# Redesigning a nanobody's grip on a helix-turn-helix domain

The target is a helix-turn-helix conjugative transposon-like domain-containing protein from the Terrabacteria group.

Target sequence: MPKELTPTFTVISKACDGDETAISKILEFYDPYINQCCMRPFYDDNNNLRLAVDLEMKGFIKEAIIRKILNFDIKRF

Starting nanobody, numbered sequentially from its first residue: QVQLVESGGGLVQAGGSLRLSCTASGYSIMYGPNAWYRQAPGKERELVAAILPFGRKAYADSVKGRFTISRDNTKNTVSLQMDSLKPEDTAVYYCNAYIAGAGSSRFQNFWGQGTQVTVSS

Predicted structure:
């Protein structure tokens, strides 16, 4: 994998301290993996089976990830 | 270098059975959805069956109760057991895998070459 696609220790450290740009970089790097976990079957209006990213679930997962990243900063205060 | 290779297609009489197999190389397919699609002449490709990472399965109404999707993680293989086949099931069947991180920073759909299934009356 290209080095710029993997979050550095510095980016991870800043994200744990609440840096929004660092958090966004982490989320962007993992976005394909998050999508992969959020693919769900649906029946469309014509009753055809479809696969698509469940955007509601994706939002929930992203929020949970952010909360875990910030958990240590909450404990400092 | 993800490759999907289908096998198991052929000619079968109505009411018969076939088992399609799709073997992946290059990456594990167990972490994303895996699917079988089919396309009959003059029709759009349709999703027939899907299996999700934790084993949830979904089927098109036209094949429910007759087709079973399964995954063998030790062989990196997705299979479609097709029972009680009908002439309407005649199509080219395509294996599909959805794999993050397969040499790209992007979400990737991978397709096999297709295998012909022909059901005679």
């Amino acid at each position: 994998m290209p080095k710029e696609l993997t979050p550095t220790f510095t980016v991870i450290s800043k994200a744990c301290d609440g840096d929004e740009t660092a958090i966004s970089k982490i989320l962007e790097f993992y976005d394909p993996y998050i999508n992969q976990c959020c693919m769900r079957p649906f029946y469309d209006d014509n009753n055809n089976l479809r696969l698509a990213v469940d955007l509601e679930m994706k939002g929930f997962i992203k929020e949970a990830i952010i909360r875990k990243i910030l958990n240590f900063d909450i404990k400092r205060f | 270098q993800v490759q999907l290779v289908e096998s198991g297609g052929g000619l079968v009489q109505a009411g018969g059975s076939l088992r399609l197999s799709c073997t992946a190389s290059g990456y594990s397919i167990m972490y994303g959805p895996n699917a079988w699609y089919r396309q009959a002449p003059g029709k759009e490709r349709e999703l027939v069956a899907a299996i999700l990472p934790f084993g949830r399965k979904a089927y098109a109404d036209s094949v429910k109760g007759r087709f079973t999707i399964s995954r063998d993680n030790t062989k990196n293989t997705v299979s479609l057991q097709m029972d009680s086949l009908k002439p309407e099931d005649t199509a080219v069947y395509y294996c599909n895998a959805y794999i993050a991180g397969a040499g790209s920073s992007r979400f990737q759909n991978f397709w096999g070459q297709g295998t012909q299934v022909t059901v005679s009356s």

Every structure and every outcome below is a computer prediction; none of it was measured in an assay.

## Step 1: p.Ala35Met + p.Leu52Phe + p.Arg56Trp + p.Tyr59Arg

What happens if Ala35 in CDR1 becomes Met while CDR2 takes Phe52, Trp56 and Arg59?

Prediction: weaker binding, so the starting design remains the running best. In that design, Leu52 and Arg56 lie against the target's Pro41, Arg56 sits close to the like-charged Arg40 of the target, and the backbone of Tyr59 hydrogen-bonds to the target's Tyr43. The model can't place the new version reliably, so its contacts can't explain the result. Three of the four side chains grow, and crowding is one possible reason.

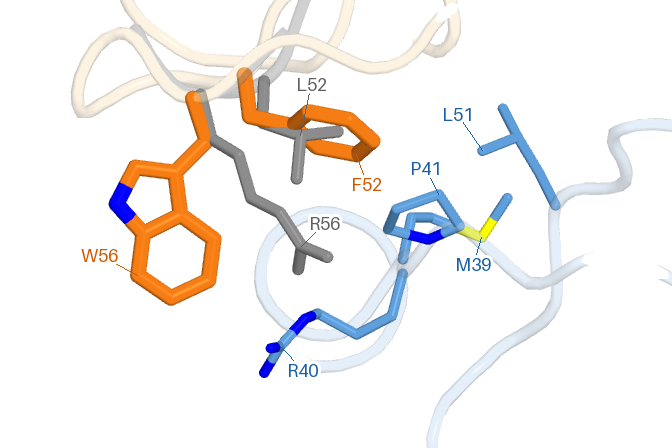
Close-up of p.Leu52Phe and p.Arg56Trp near target residues Met39, Arg40, Pro41 and Leu51, with the old side chains gray, the new ones orange and the target blue. These views use one predicted model apiece and draw its polar contacts as dashes; a bond that most other predictions lack is treated as absent in the text.

## Step 2: p.Leu52Met + p.Ser104Tyr + p.Phe107Leu

What if CDR2 takes Met52, and CDR3 takes Tyr104 and Leu107?

Prediction: stronger binding, and this version becomes the running best. Leu52 met only Pro41 on the target; Met52 also reaches Arg40 and Leu51. Phe107 lay against the target's Pro32, whereas Leu107 settles on Asn35 and Gln36 of the same helix. Residue 104 has no steady contact before or after. Met's long, flexible side chain may suit the mixed surface around residue 52, but the three swaps can't be separated.

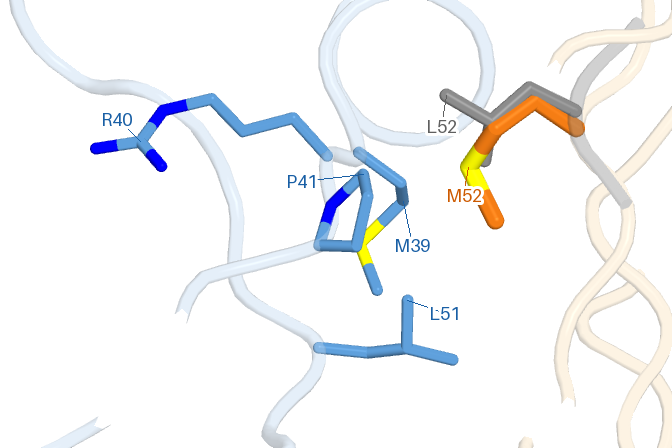
Close-up of p.Leu52Met near target residues Met39, Arg40, Pro41 and Leu51.

## Step 3: p.Pro33Val + p.Gly101Leu

Does it matter if Pro33 in CDR1 becomes Val and Gly101 in CDR3 becomes Leu?

Prediction: the pair is expected to help, and it is carried forward. Val33 keeps Pro33's contact with the target's Met39, and Leu101 only grazes Tyr33, as Gly101 did. The visible gains are at neighbors: Pro53 now meets Gln36, and Phe54 meets Cys37. The swaps may act indirectly through the shape of the loops, but the contacts don't settle it.

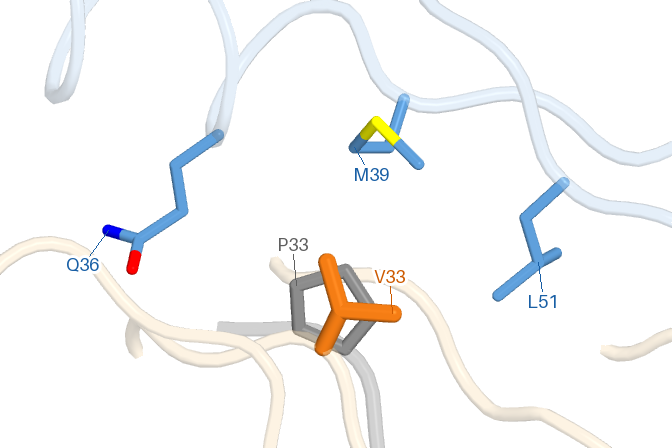
Close-up of p.Pro33Val near target residues Gln36, Met39 and Leu51.

## Step 4: p.Tyr31Asn + p.Tyr98Ile + p.Tyr104Glu

Can three tyrosines, one in CDR1 and two in CDR3, give way to Asn, Ile and Glu?

Prediction: harmless, with binding about the same, so the running best stays. The bond from residue 31 to the target's Gln36 comes from the binder's backbone, and it survives the swap. Ile98 touches Met39 more lightly than Tyr98 did, and Glu104 stays at the margin. A backbone bond between Gly103 and the target's Lys3 disappears, while Met52 gains contact with Arg40. These small losses and gains may offset each other.

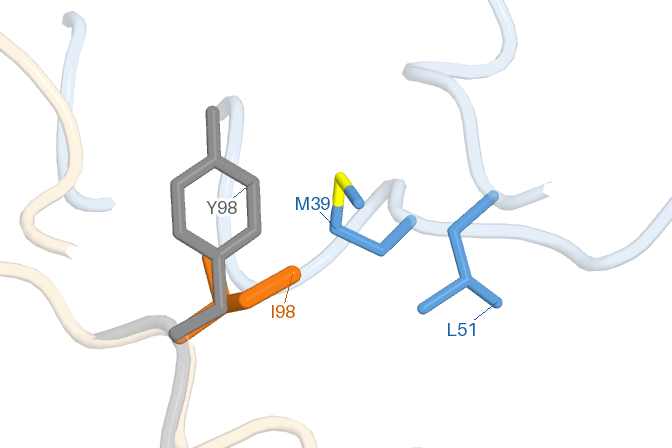
Close-up of p.Tyr98Ile near target residues Met39 and Leu51.

## Step 5: p.Ala100Leu + p.Leu107Gln

In CDR3, what if Ala100 grows to Leu and Leu107 turns polar as Gln?

Prediction: far weaker binding; the running best is unchanged. Leu100 still rests on Pro32 and Tyr33 of the target, but its backbone bond to Gln36 is gone. Gln107 makes new hydrogen bonds, to the backbone of Pro32 and to Gln36, yet loses its contact with Asn35. The bulkier residue 100 may crowd the loop, since backbone bonds from Ala102 and Gly103 vanish too.

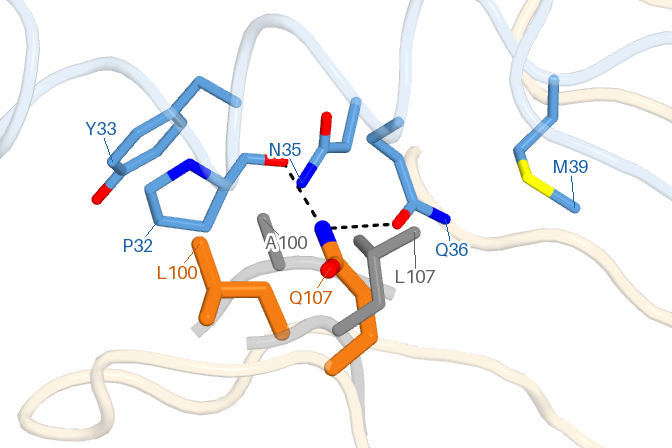
Close-up of p.Leu107Gln and p.Ala100Leu near target residues Pro32, Tyr33, Asn35, Gln36 and Met39.

## Step 6: p.Gly103Ser + p.Ser105Thr + p.Leu107Ile + p.Gln108Glu

How does CDR3 respond to four modest changes, to Ser103, Thr105, Ile107 and Glu108?

Prediction: strongly harmful, and the running best stays. Ile107 has no steady contact, where Leu107 met Pro32, Asn35 and Gln36. Ser103 loses the backbone bond to Lys3, and Thr105 leaves Glu4. Ile is as greasy as Leu but branches closer to the backbone, so shape may matter at 107 as well as polarity.

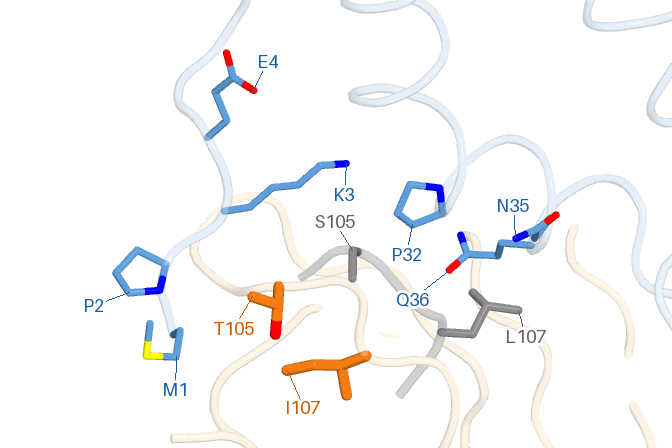
Close-up of p.Leu107Ile and p.Ser105Thr near target residues Met1, Pro2, Lys3, Glu4, Pro32, Asn35 and Gln36.

## Step 7: p.Gly103Lys + p.Leu107Ala

What if Gly103 becomes Lys and Leu107 shrinks to Ala, both in CDR3?

Prediction: this pair is expected to hurt, and it is not kept. Lys103 preserves the backbone bond to the target's Lys3, though it brings a second positive charge close to that residue. Ala107 still meets Pro32 but no longer Asn35 or Gln36, probably because it is too short.

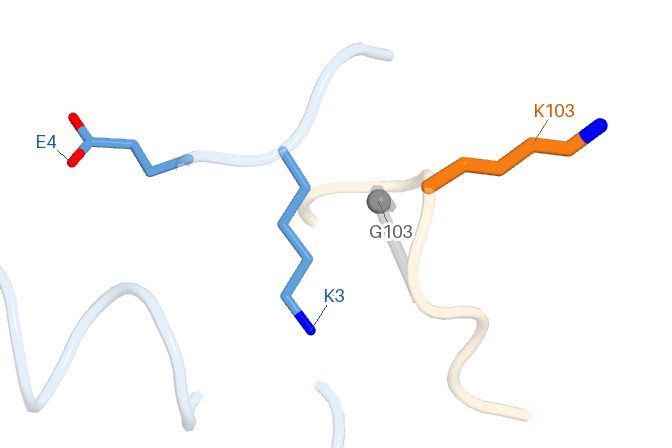
Close-up of p.Gly103Lys near target residues Lys3 and Glu4.

## Step 8: p.Tyr59Met + p.Ile99His + p.Ala100Thr + p.Gly103Asp

Can CDR2 take Met59 while CDR3 takes His99, Thr100 and Asp103?

Prediction: binding is weaker, and the running best holds. Met59 keeps the backbone bond to Tyr43, and His99 grazes Gln36 just as Ile99 did. Thr100 even adds hydrogen bonds to Gln36 and to the backbone of Pro32. Against that, Asp103 loses the backbone bond to Lys3, and Pro53 and Phe54 lose their contacts. The extra bulk and polarity at 100 may disturb the fit nearby, but four swaps came together.

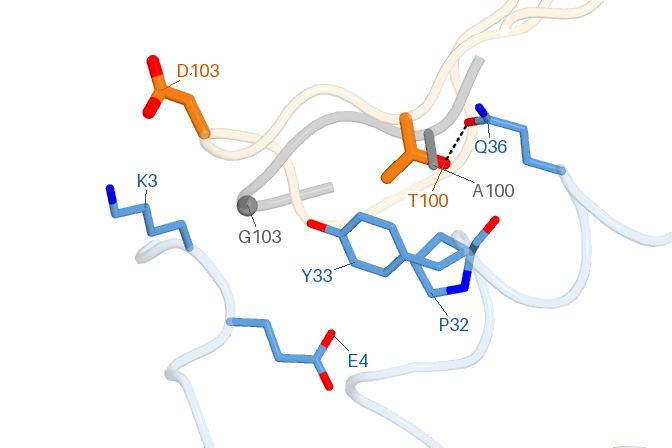
Close-up of p.Ala100Thr and p.Gly103Asp near target residues Lys3, Glu4, Pro32, Tyr33 and Gln36.

## Step 9: p.Tyr31Thr + p.Ala102Val + p.Gly103Glu

What follows from Thr31 in CDR1 with Val102 and Glu103 in CDR3?

Prediction: no real change, so the running best stays. Thr31 keeps the backbone bond to Gln36. Glu103 loses the backbone bond to Lys3, but the backbone of Val102 gains one to that same residue and keeps its bond to Tyr33. That exchange may be why the loss at 103 costs little here.

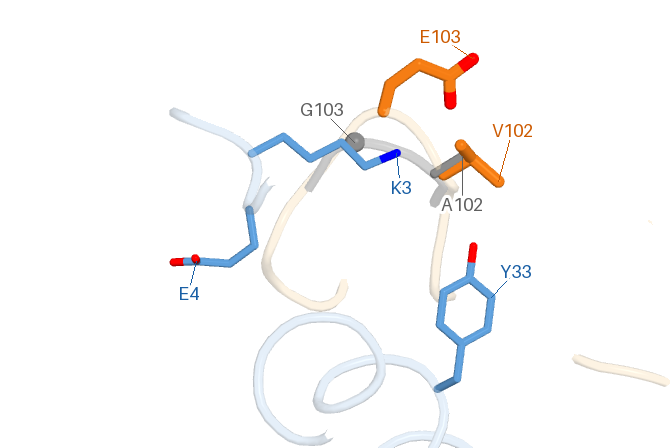
Close-up of p.Gly103Glu and p.Ala102Val near target residues Lys3, Glu4 and Tyr33.

## Step 10: p.Tyr31Asn + p.Pro53Ser

Does swapping Tyr31 for Asn in CDR1 and Pro53 for Ser in CDR2 shift the balance?

Prediction: binding is about level, and nothing is carried forward. Asn31 again keeps its backbone bond. Pro53 rested against the target's Gln36; Ser53 instead uses its side chain to hydrogen-bond to that residue's backbone. One kind of contact seems to stand in for the other.

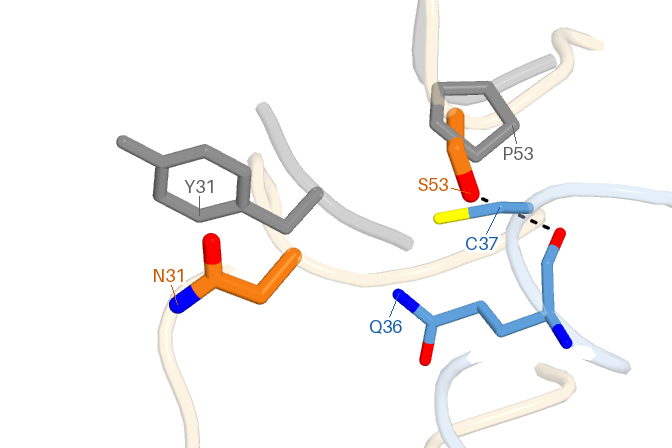
Close-up of p.Pro53Ser and p.Tyr31Asn near target residues Gln36 and Cys37.

## Step 11: p.Tyr98Arg + p.Leu107Val

What if CDR3 carries Arg98 and Val107?

Prediction: harmful, leaving the running best in place. Arg98 trades the target's Met39 for Leu51, and Val107 keeps Pro32 but loses Asn35 and Gln36. Val is shorter than Leu, which may explain the lost reach, while a charged residue 98 gives up an aromatic ring beside a greasy patch.

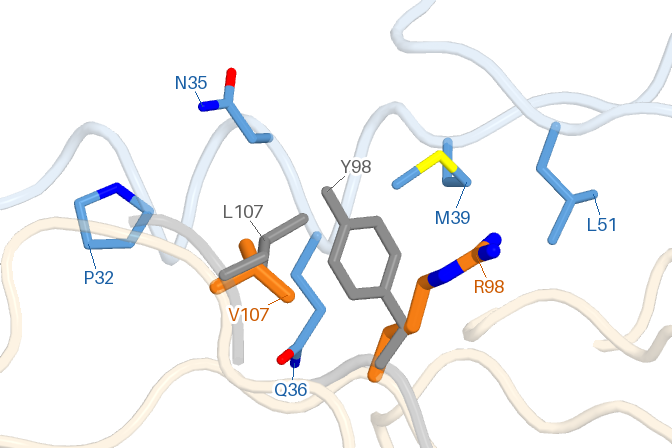
Close-up of p.Leu107Val and p.Tyr98Arg near target residues Pro32, Asn35, Gln36, Met39 and Leu51.

## Step 12: p.Tyr31Ser + p.Tyr59Leu + p.Ala100Gly + p.Tyr104Val

Can CDR1 take Ser31, CDR2 Leu59, and CDR3 Gly100 and Val104?

Prediction: much weaker binding, so the running best remains. Ser31 and Leu59 both keep their backbone bonds to the target. Gly100 also keeps its bond to Gln36, but with no side chain it no longer covers Pro32 and Tyr33. That bare spot is a likely contributor, alongside the lost backbone bond from Gly103 to Lys3.

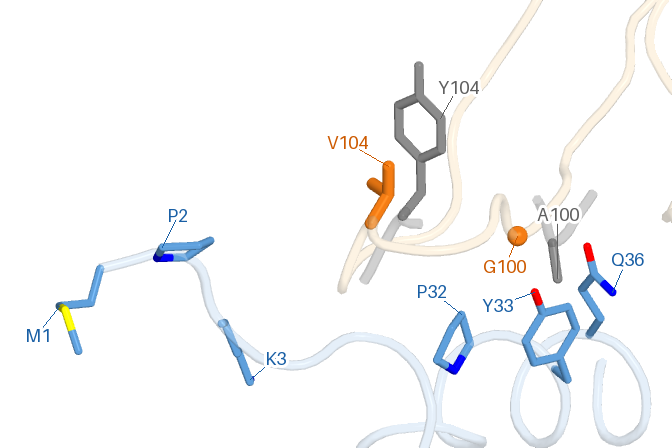
Close-up of p.Ala100Gly and p.Tyr104Val near target residues Met1, Pro2, Lys3, Pro32, Tyr33 and Gln36.

## Step 13: p.Ala58Gly + p.Tyr59Arg + p.Tyr104Phe + p.Leu107Arg

What if CDR2 takes Gly58 and Arg59 while CDR3 takes Phe104 and Arg107?

Prediction: binding drops sharply, and the running best stands. Gly58 only grazes Pro41 and Leu49, which Ala58 met firmly. Arg59 keeps the backbone bond to Tyr43. Arg107 loses all of Leu107's contacts, perhaps because a long, charged side chain suits that spot poorly.

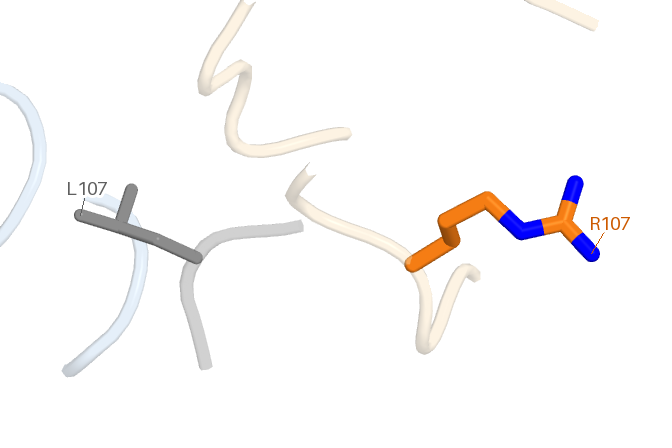
Close-up of p.Leu107Arg, with the old binder laid onto the new pose and no target residue close enough to be drawn.

## Step 14: p.Met52Phe + p.Ala100Thr

How does the interface take Phe52 in CDR2 together with Thr100 in CDR3?

Prediction: the pair is expected to hurt badly, and it is dropped. On paper the contacts look rich: Phe52 meets Met39, Arg40, Pro41 and Leu51, and Thr100 adds hydrogen bonds to Gln36 and the backbone of Pro32. Meanwhile Ala50, Pro53 and Phe54 all lose theirs. Phe's rigid ring may push the rest of CDR2 away.

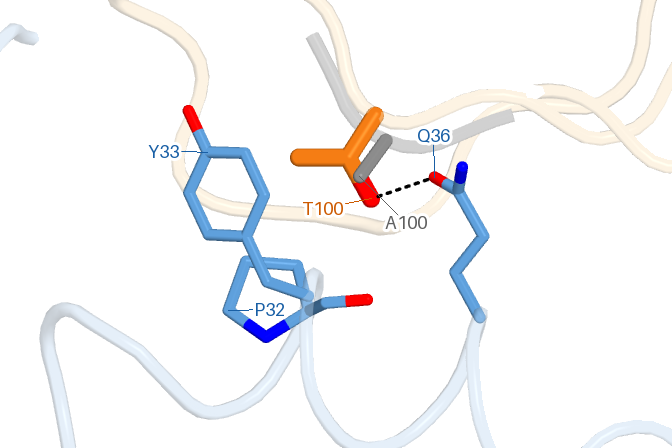
Close-up of p.Ala100Thr near target residues Pro32, Tyr33 and Gln36.

## Step 15: p.Pro53Ser + p.Arg56Asp + p.Tyr98Trp + p.Ile99Ala

What if CDR2 takes Ser53 and Asp56, and CDR3 takes Trp98 and Ala99?

Prediction: stronger binding, and this becomes the running best. Arg56 lay against Pro41; Asp56 instead forms a salt bridge with the target's Arg40, replacing like charges with opposite ones. Trp98 stays on Met39, Ser53 bonds to the backbone of Gln36, and Ala99 still grazes Gln36. Backbone bonds from Ala102 and Gly103 are lost. The charge reversal is a plausible source of the gain, though no step isolates it.

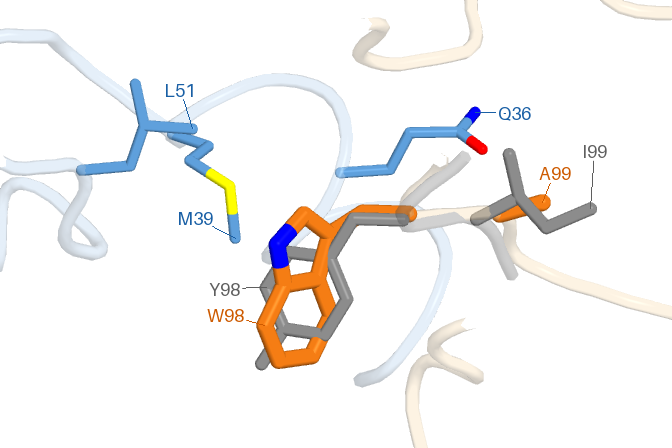
Close-up of p.Tyr98Trp and p.Ile99Ala near target residues Gln36, Met39 and Leu51.

## Step 16: p.Gly32His + p.Met52Trp + p.Ala100Lys

Can His32 in CDR1, Trp52 in CDR2 and Lys100 in CDR3 work together?

Prediction: far weaker binding, with no change to the running best. Lys100 gains a salt bridge with the target's Glu4 and a hydrogen bond to Tyr33, but loses its backbone bond to Gln36. Trp52 loses Leu51, and the bonds from Tyr31 and Ser53 to Gln36 go too. Two much larger side chains may force the loops out of place, at a cost the new salt bridge doesn't cover.

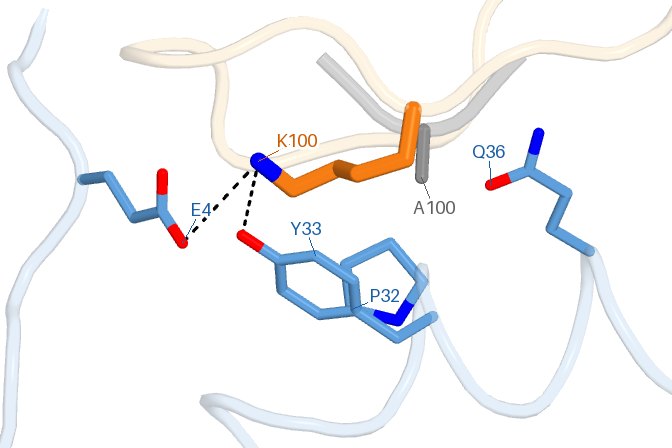
Close-up of p.Ala100Lys near target residues Glu4, Pro32, Tyr33 and Gln36.

## Step 17: p.Tyr31Phe + p.Phe54Ile

What do Phe31 in CDR1 and Ile54 in CDR2 do?

Prediction: harmless, with binding about the same; the running best stays. Phe31 keeps the backbone bond to Gln36 without Tyr's hydroxyl. Ile54 loses Phe54's contact with the target's Cys37, which suggests that this contact contributes little.

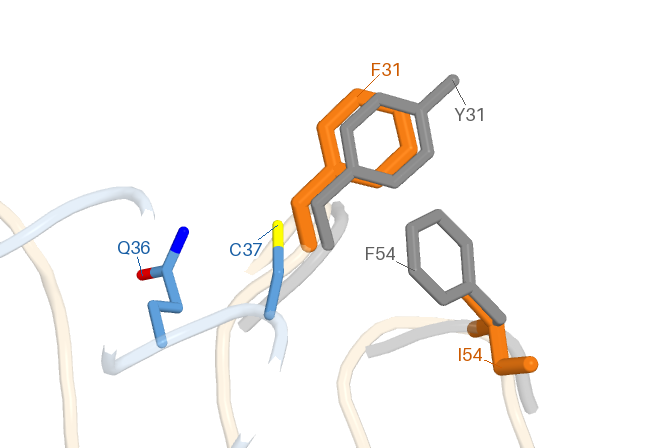
Close-up of p.Tyr31Phe and p.Phe54Ile near target residues Gln36 and Cys37.

## Step 18: p.Ala35Gly + p.Tyr104Arg

Does it matter if Ala35 in CDR1 becomes Gly and Tyr104 in CDR3 becomes Arg?

Prediction: little or no difference, so the swaps are not adopted. Ala35 only grazed the target's Leu51, and Gly35 has no steady contact. Arg104 brushes Pro32 as Tyr104 did. Both positions sit at the margin of the interface, so there was little to lose.

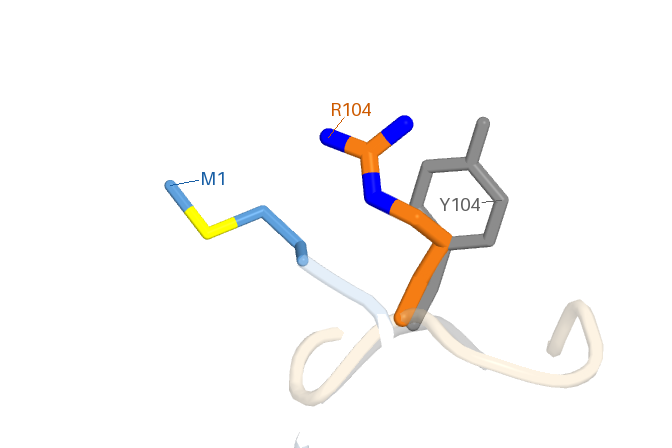
Close-up of p.Tyr104Arg near target residue Met1.

## The overall best

The best design is the one from step 15, carrying the swaps of steps 2, 3 and 15. It is predicted to bind far more strongly than the starting nanobody, though its modelled interface is only moderately confident.

Final sequence: QVQLVESGGGLVQAGGSLRLSCTASGYSIMYGVNAWYRQAPGKERELVAAIMSFGDKAYADSVKGRFTISRDNTKNTVSLQMDSLKPEDTAVYYCNAWAALAGYSRLQNFWGQGTQVTVSS

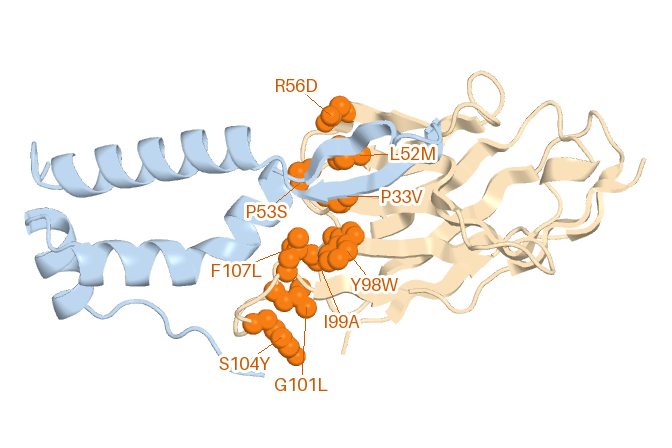
The whole final complex, with the target pale blue, the binder pale orange and the side chains that differ from the start shown as orange spheres.

## What this target wants from a binder

The predictions favor a small, snug CDR3 contact on the target's helix. Position 100 does best as Ala: Leu, Thr, Gly and Lys all came in weaker designs, even when they added bonds. Position 107 favors Leu, which reaches Asn35 and Gln36. Gln, Ile, Ala, Val and Arg all appeared in losing steps. Since every one of these swaps had company, both patterns are suggestive rather than proven.

On the strand side, position 52 favors flexible, greasy Met over Phe or Trp, and Ala58 looks worth keeping against Pro41 and Leu49. Near Arg40, position 56 favors a negative charge; avoid placing a positive one there. Position 98 seems to suit an aromatic residue beside Met39, with Trp in the best design. Ile was tolerated, and Arg came with a loss.

Some positions are forgiving. Residue 31 works through its backbone, so Asn, Thr and Phe are all predicted to be harmless. Positions 54 and 104 also tolerate some change.

The broadest lesson is that extra contacts don't guarantee a better design. Thr100 and Lys100 both gained bonds in designs predicted to be weaker, so a new bond is worth little if the surrounding fit is lost.